A tryptophan sits on a strand of our target, a Rieske domain-containing protein, and a nanobody gathers several side chains around it.

Here is the target: MFCYAPCRHSDGVGMGRWIRVAKAYDIPAGEQATVDAEGTPIAIFNIDGVYHAISDICIHLGASLGEGWLDDHLIICPWHGWRFDVRTGASDFSDQVCIKRYEVAVKETELYVHL

And here is the starting binder: QVQLVESGGGPVEAGGSLRLSCAASGRDLSTYSFAWFRQAPGKEREFLSVLFWSDGSTSIADSVKGRFTMSRDPAKITVYLQMNGLKPEDTAVYYCAAQRRRSGSSGIRLRGSQDWGQGTQVTVSS

This is the structural model for those sequences.
């Protein structure tokens, strides 16, 4: 069962809001987390000091992407191995299949996600 | 962090079977998940299977479901990949990996750095 969303850049810049979700030090380089942004589960990945955020819900069967395996910039779903680029949300097998991407910022040692 | 050592690879004829082993060393494995991956030359790593150490539950990638099975021996602190009906396209280096769940502040679900074994070569002749 698939739920498709078009791959796109964040649409919420300027109209949404920033939600504090974690301490930056909780997610050091090479690590990842699932966080809650006011009821929206979001996976955050720290790759070489740069944070990326995507929806935590894998579109295949709803597995948590924050619990998956990171291979360079590709998050591998922990149940069946679907892969998504954490920088863009795009799958590596179809430009019509992607996970929603969110903007991430660090301010005063806190991580924020823009909804 | 755990150390992982794979073994059991080698040449095999098409249609044959192999069982790969991944011996783990480390403490408090109850928060770990273990996975098998493979990588053929020039290709990205392919996820095959995961096992959650706490209850031994597993999941298998669609591409190998029905042919590959993951299991563990808690006494030997070892995970296995049973591979049946092998095909030439299964030729690859097979890797064992582990990662640990940990809790952060405010109940955030964290995954620590991933540990990888050195890999074991499987070569399936036609």
């Amino acid at each position: 069962m698939f739920c498709y969303a078009p791959c796109r850049h964040s649409d919420g810049v300027g109209m949404g809001r920033w939600i504090r979700v974690a301490k930056a030090y909780d997610i050091p380089a090479g690590e990842q987390a699932t966080v809650d942004a006011e009821g929206t589960p979001i996976a955050i990945f720290n790759i070489d000091g740069v944070y990326h955020a995507i929806s935590d819900i894998c579109i295949h069967l709803g597995a948590s992407l924050g619990e998956g395996w990171l291979d360079d910039h590709l998050i591998i779903c922990p149940w069946h191995g679907w892969r998504f680029d954490v920088r863009t949300g795009a799958s590596d097998f179809s430009d019509q299949v992607c996970i929603k991407r969110y903007e991430v910022a660090v301010k005063e040692t806190e991580l924020y996600v823009h909804l | 962090q755990v150390q992982l050592v794979e073994s059991g690879g080698g040449p095999v004829e098409a249609g044959g079977s192999l069982r790969l082993s991944c011996a783990a060393s480390g403490r408090d494995l109850s928060t770990y998940s273990f996975a098998w991956f493979r990588q053929a030359p020039g290709k990205e790593r392919e996820f095959l299977s995961v096992l959650f150490w706490s209850d031994g539950s597993t999941s298998i990638a669609d591409s190998v479901k029905g042919r590959f099975t993951m299991s563990r021996d808690p006494a030997k602190i070892t995970v296995y990949l049973q591979m049946n009906g092998l095909k030439p396209e299964d030729t690859a280096v097979y890797y064992c990996a582990a990662q640990r769940r940990r809790s952060g502040s405010s109940g955030i679900r964290l995954r620590g750095s991933q540990d990888w074994g050195q890999g074991t070569q499987v070569t399936v002749s036609s």

Both chains are numbered sequentially, without antibody conventions. Every structure and effect you will see comes from computation, not experiment.

That tryptophan is target W69. Nearby, the binder's CDR3 loop pairs its backbone with target Q32 and T34. Each trial makes replacements in the incumbent, the best binder so far.

We begin with A to L at position 97 and S to G at 105. The alanine rests against target W69; the serine hydrogen-bonds to target D26. In simulations, this variant is predicted to bind far less favorably than the incumbent. No reliable pose emerges, so crowding and a floppier loop are only guesses.

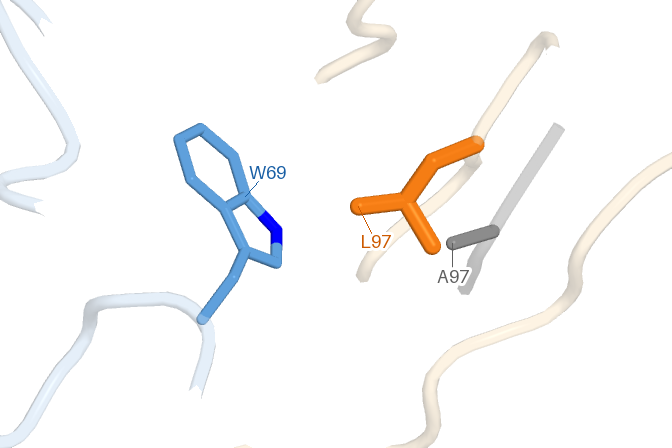
A to L at position 97 beside target W69, with the old side chain gray, the new orange and the target blue. In every panel, a dashed line is a polar contact in that particular model; the text goes by what most predictions agree on, which may be fewer bonds.

Next come V to I at position 50, which grazes target W69 and P78, and I to Q at 108, which contacts target A22 and V35. Modelled engagement is about as strong as the incumbent's. I50 packs more closely and Q108 adds a bond to target V21's backbone, but losses elsewhere may offset this. Neither is kept.

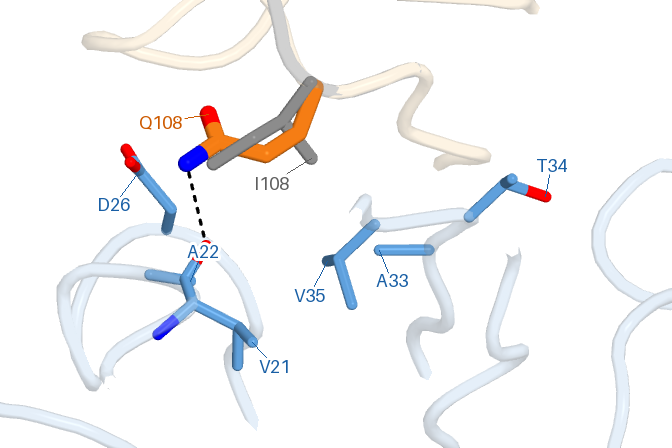
I to Q at position 108, with target V21, A22 and V35.

Now take Q to R at position 114, where glutamine touches target W69 and L70 and bonds to L70's backbone. The result is a looser predicted binder. Arginine adds hydrogen bonds to target G30 and Q32 but stops packing against L70, so fit may matter more here than extra bonds.

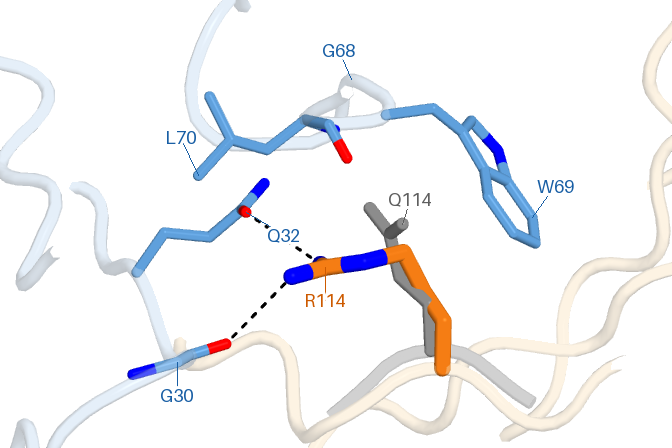
Q to R at position 114, with target G30, Q32, W69 and L70.

Q to V at position 99 replaces a residue that lies against target W69 and bonds to the backbone of E67 and G68. The prediction flags little change in affinity, and the incumbent stays. Valine keeps only the W69 contact; binder R111 picks up the G68 bond, perhaps compensating.

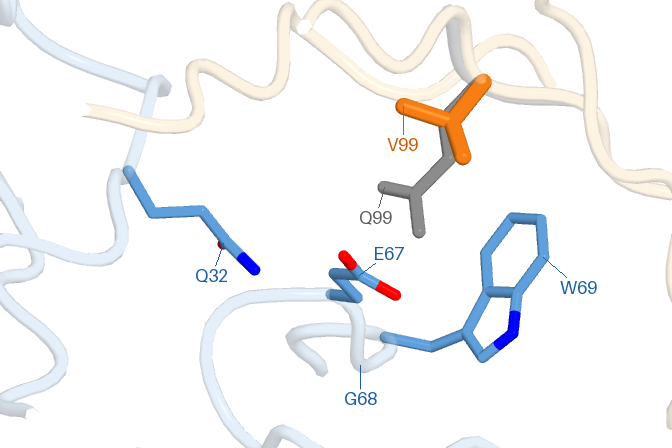
Q to V at position 99, with target E67, G68 and W69.

That same glutamine changes again, Q to W at position 99, alongside F to K at 34, which skims target W69. If the binder takes both, engagement is expected to be badly impaired. The complex has no dependable pose. Bulk at 99 or a charge disturbing the fold at 34 could be responsible.

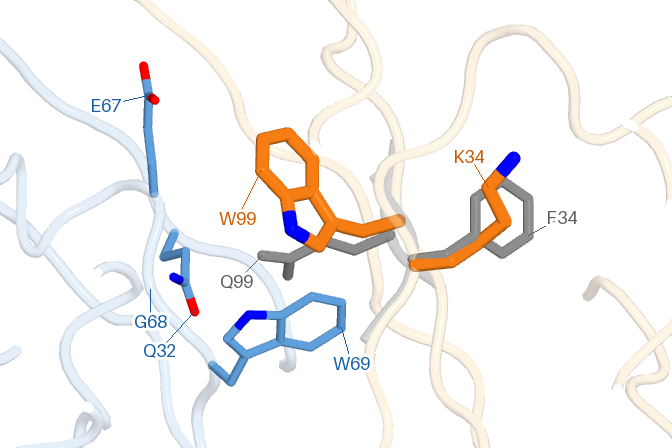
Q to W at position 99 and F to K at 34, around target W69.

Now I to Q at position 108 returns with L to F at 110. The isoleucine contacts target A22 and V35, the leucine target D26 and A33. Predicted affinity comes out ahead, and both replacements carry forward. Q108 bonds to target V21's backbone, while F110 extends its packing to target I27. Since Q108 brought no gain in its earlier pairing, the larger ring is a plausible contributor, though it is not isolated here.

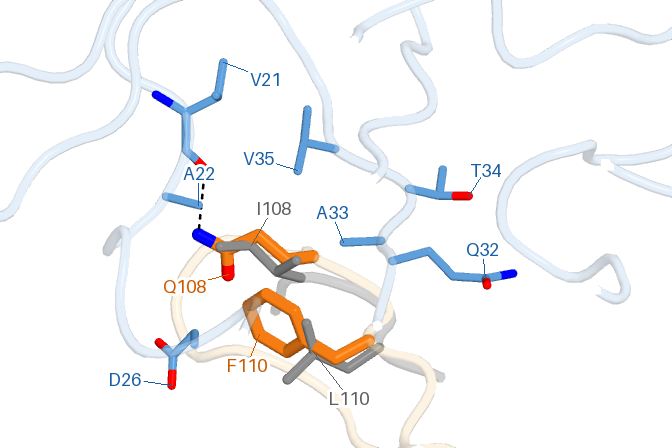
I to Q at position 108 and L to F at 110, with target V21, D26, A33 and V35.

Consider S to K at position 59 and S to F at 113. These serines hydrogen-bond to target W79's backbone and target E31, respectively. Modelled binding is far less favorable than the incumbent's. Those bonds vanish, and binder F47 leaves target I76, H80 and G81, suggesting that the larger side chains unseat the framework.

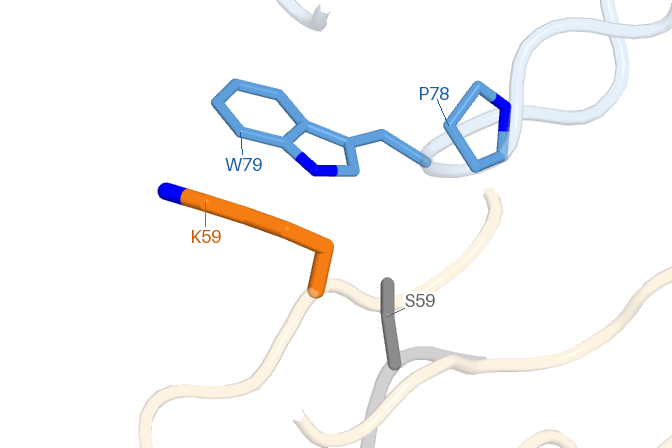
S to K at position 59, with target P78 and W79.

A to R at position 97 changes just the alanine against target W69. The variant is predicted to engage far less strongly. Arginine still touches W69, but the binder shifts, and its R102 and Q108 lose their bonds to target D26 and V21. There seems to be too little room for a long side chain.

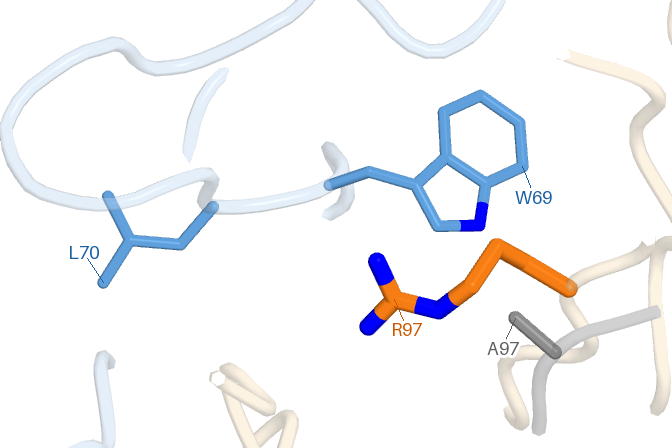
A to R at position 97, with target W69 and L70.

Next, F to K at position 34, at the fringe of target W69, joins R to N at 109. That arginine pairs backbones with target T34, forms salt bridges with D56 and E67, and bonds to S64. We get a much looser binder in the model. Asparagine keeps none of these bonds, a likely cost, though K34 may share the blame.

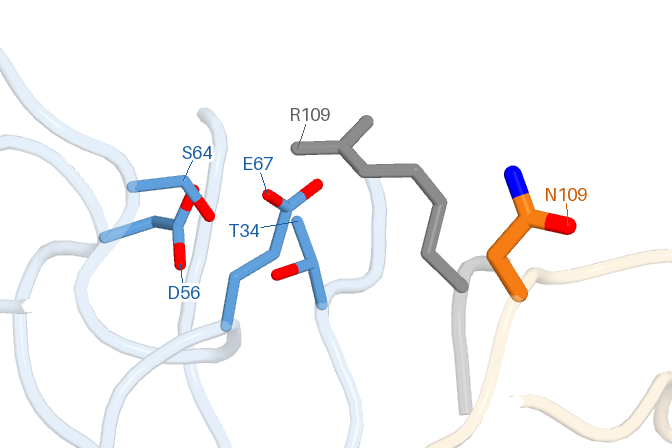
R to N at position 109, with target T34, D56, S64 and E67.

F to L at position 110 and S to N at 113 replace the ring against target D26, I27 and A33 and the serine bonded to target E31. The prediction flags a large affinity loss. Leucine falls short of I27, and asparagine only brushes E31. Lost packing is a reasonable suspect, but the two effects are entangled.

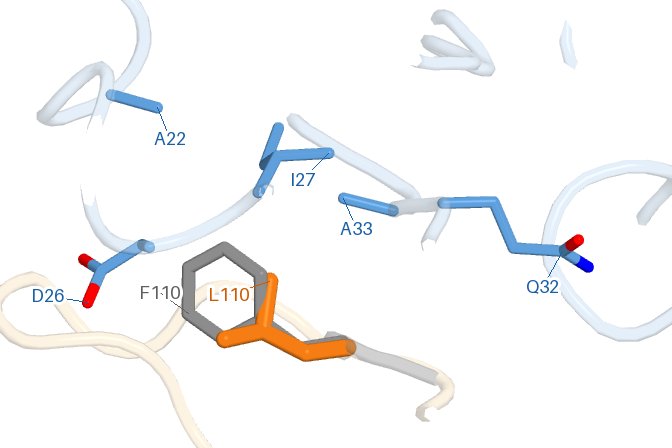
F to L at position 110, with target D26, I27 and A33.

What about A to K at position 97, again against target W69? With this replacement, engagement is expected to be severely impaired. As with arginine, the W69 contact survives, but the pose moves and bonds to target D26 and V21 break, pointing again to limited space.

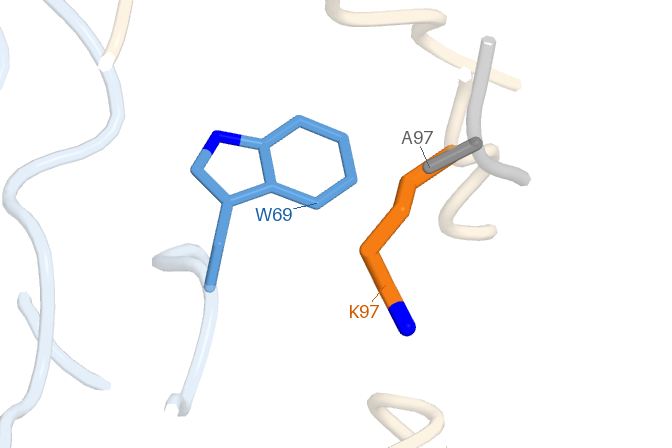
A to K at position 97, with target W69.

Now we have F to L at position 34 and G to L at 107, where the old residues hardly reach target W69 and T34, respectively. Computed affinity comes out far behind. L107 gains packing and a backbone bond with target D36, while binder Q108 leaves target V35. The loop may need glycine's flexibility, or the fold may need phenylalanine.

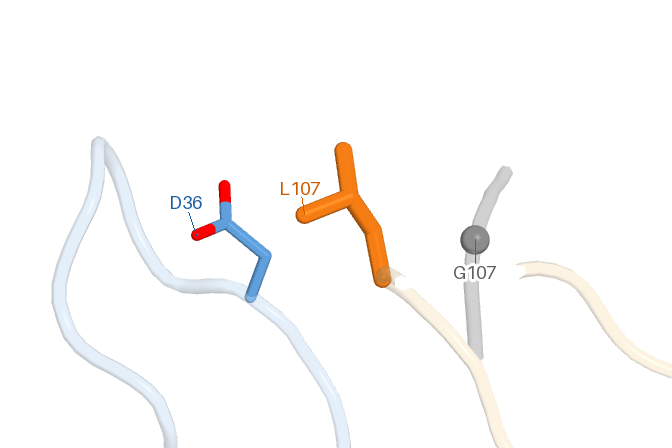
G to L at position 107, with target D36.

Then comes Q to R at position 99. In the incumbent, this glutamine still lies against target W69 but has lost its bonds to the target backbone. The variant is predicted to bind more favorably, and it becomes the incumbent. Arginine keeps the packing and restores the bonds to target E67 and G68. Its long, flexible chain probably lets it follow the ring while donating hydrogen bonds to backbone carbonyls.

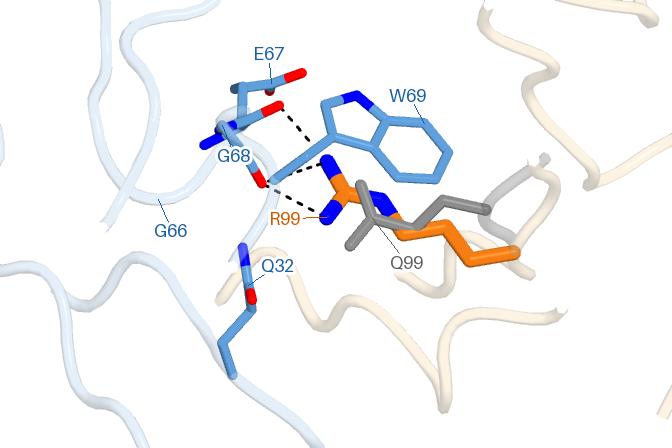
Q to R at position 99, with target E67, G68 and W69.

Take R to E at position 101, which has no lasting target contact, with S to K at 113, which bonds to target E31. Predicted engagement is stronger, and both are kept. E101 makes no steady contact either, and K113 merely grazes the target. Elsewhere, binder F110 reaches target A22 and binder R111 bonds to target T34 and G66, while binder R109 loses its salt bridges. The loop may settle better, but the contacts give no clear explanation.

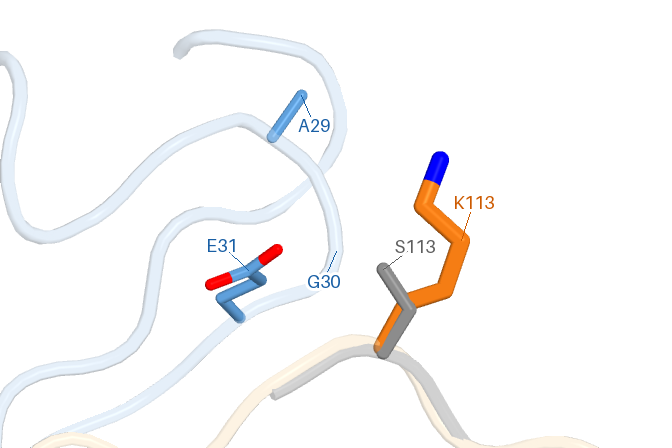
S to K at position 113, with target A29, G30 and E31.

F to K at position 110 replaces the ring now nestled against target A22, D26, I27 and A33. This makes a far looser predicted binder. Lysine forms a salt bridge with D26 but abandons the other three, so this patch apparently rewards nonpolar coverage over charge pairing.

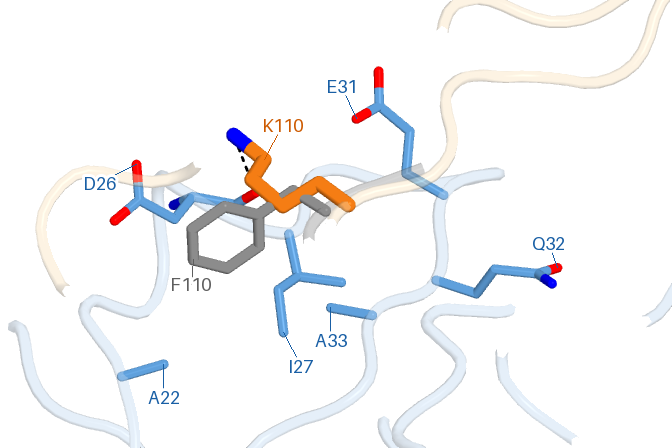
F to K at position 110, with target A22, D26, I27 and A33.

S to V at position 33 and A to P at 97 change one residue that skims target W69 and one that presses against it. The prediction flags an affinity loss. Both new residues pack against W69, but binder R102 loses its bond to target D26's backbone. Proline may strain the base of CDR3, although valine could contribute.

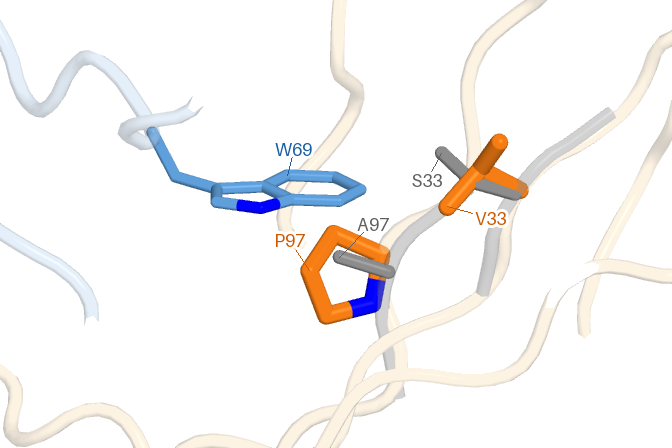
A to P at position 97 and S to V at 33, with target W69.

Our best design therefore carries R99, E101, Q108, F110 and K113, and is predicted to bind far better than the start, with a confidently modelled interface.

Here is its sequence: QVQLVESGGGPVEAGGSLRLSCAASGRDLSTYSFAWFRQAPGKEREFLSVLFWSDGSTSIADSVKGRFTMSRDPAKITVYLQMNGLKPEDTAVYYCAARRERSGSSGQRFRGKQDWGQGTQVTVSS

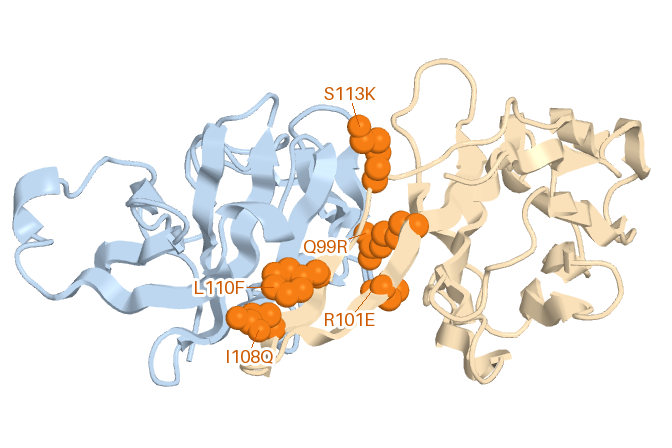
The final complex, with the target pale blue, the binder pale orange and the changed side chains as orange spheres.

So what does this target want? The predictions favor surrounding its W69 with binder A35, F37, a small alanine at 97, glutamine at 114, and an arginine at 99 that also reaches the target backbone. They favor an aromatic ring at binder 110 against target A22, I27 and A33, flanked by R109 and R111 pairing backbones with the target strand, with glutamine accommodated at 108.

They discourage long, charged side chains at 97, lysine at 110 and arginine at 114. More tentatively, since these changed only in pairs, they favor leaving binder F34, S59 and G107 alone. And they warn against buying a new polar contact at the price of existing packing.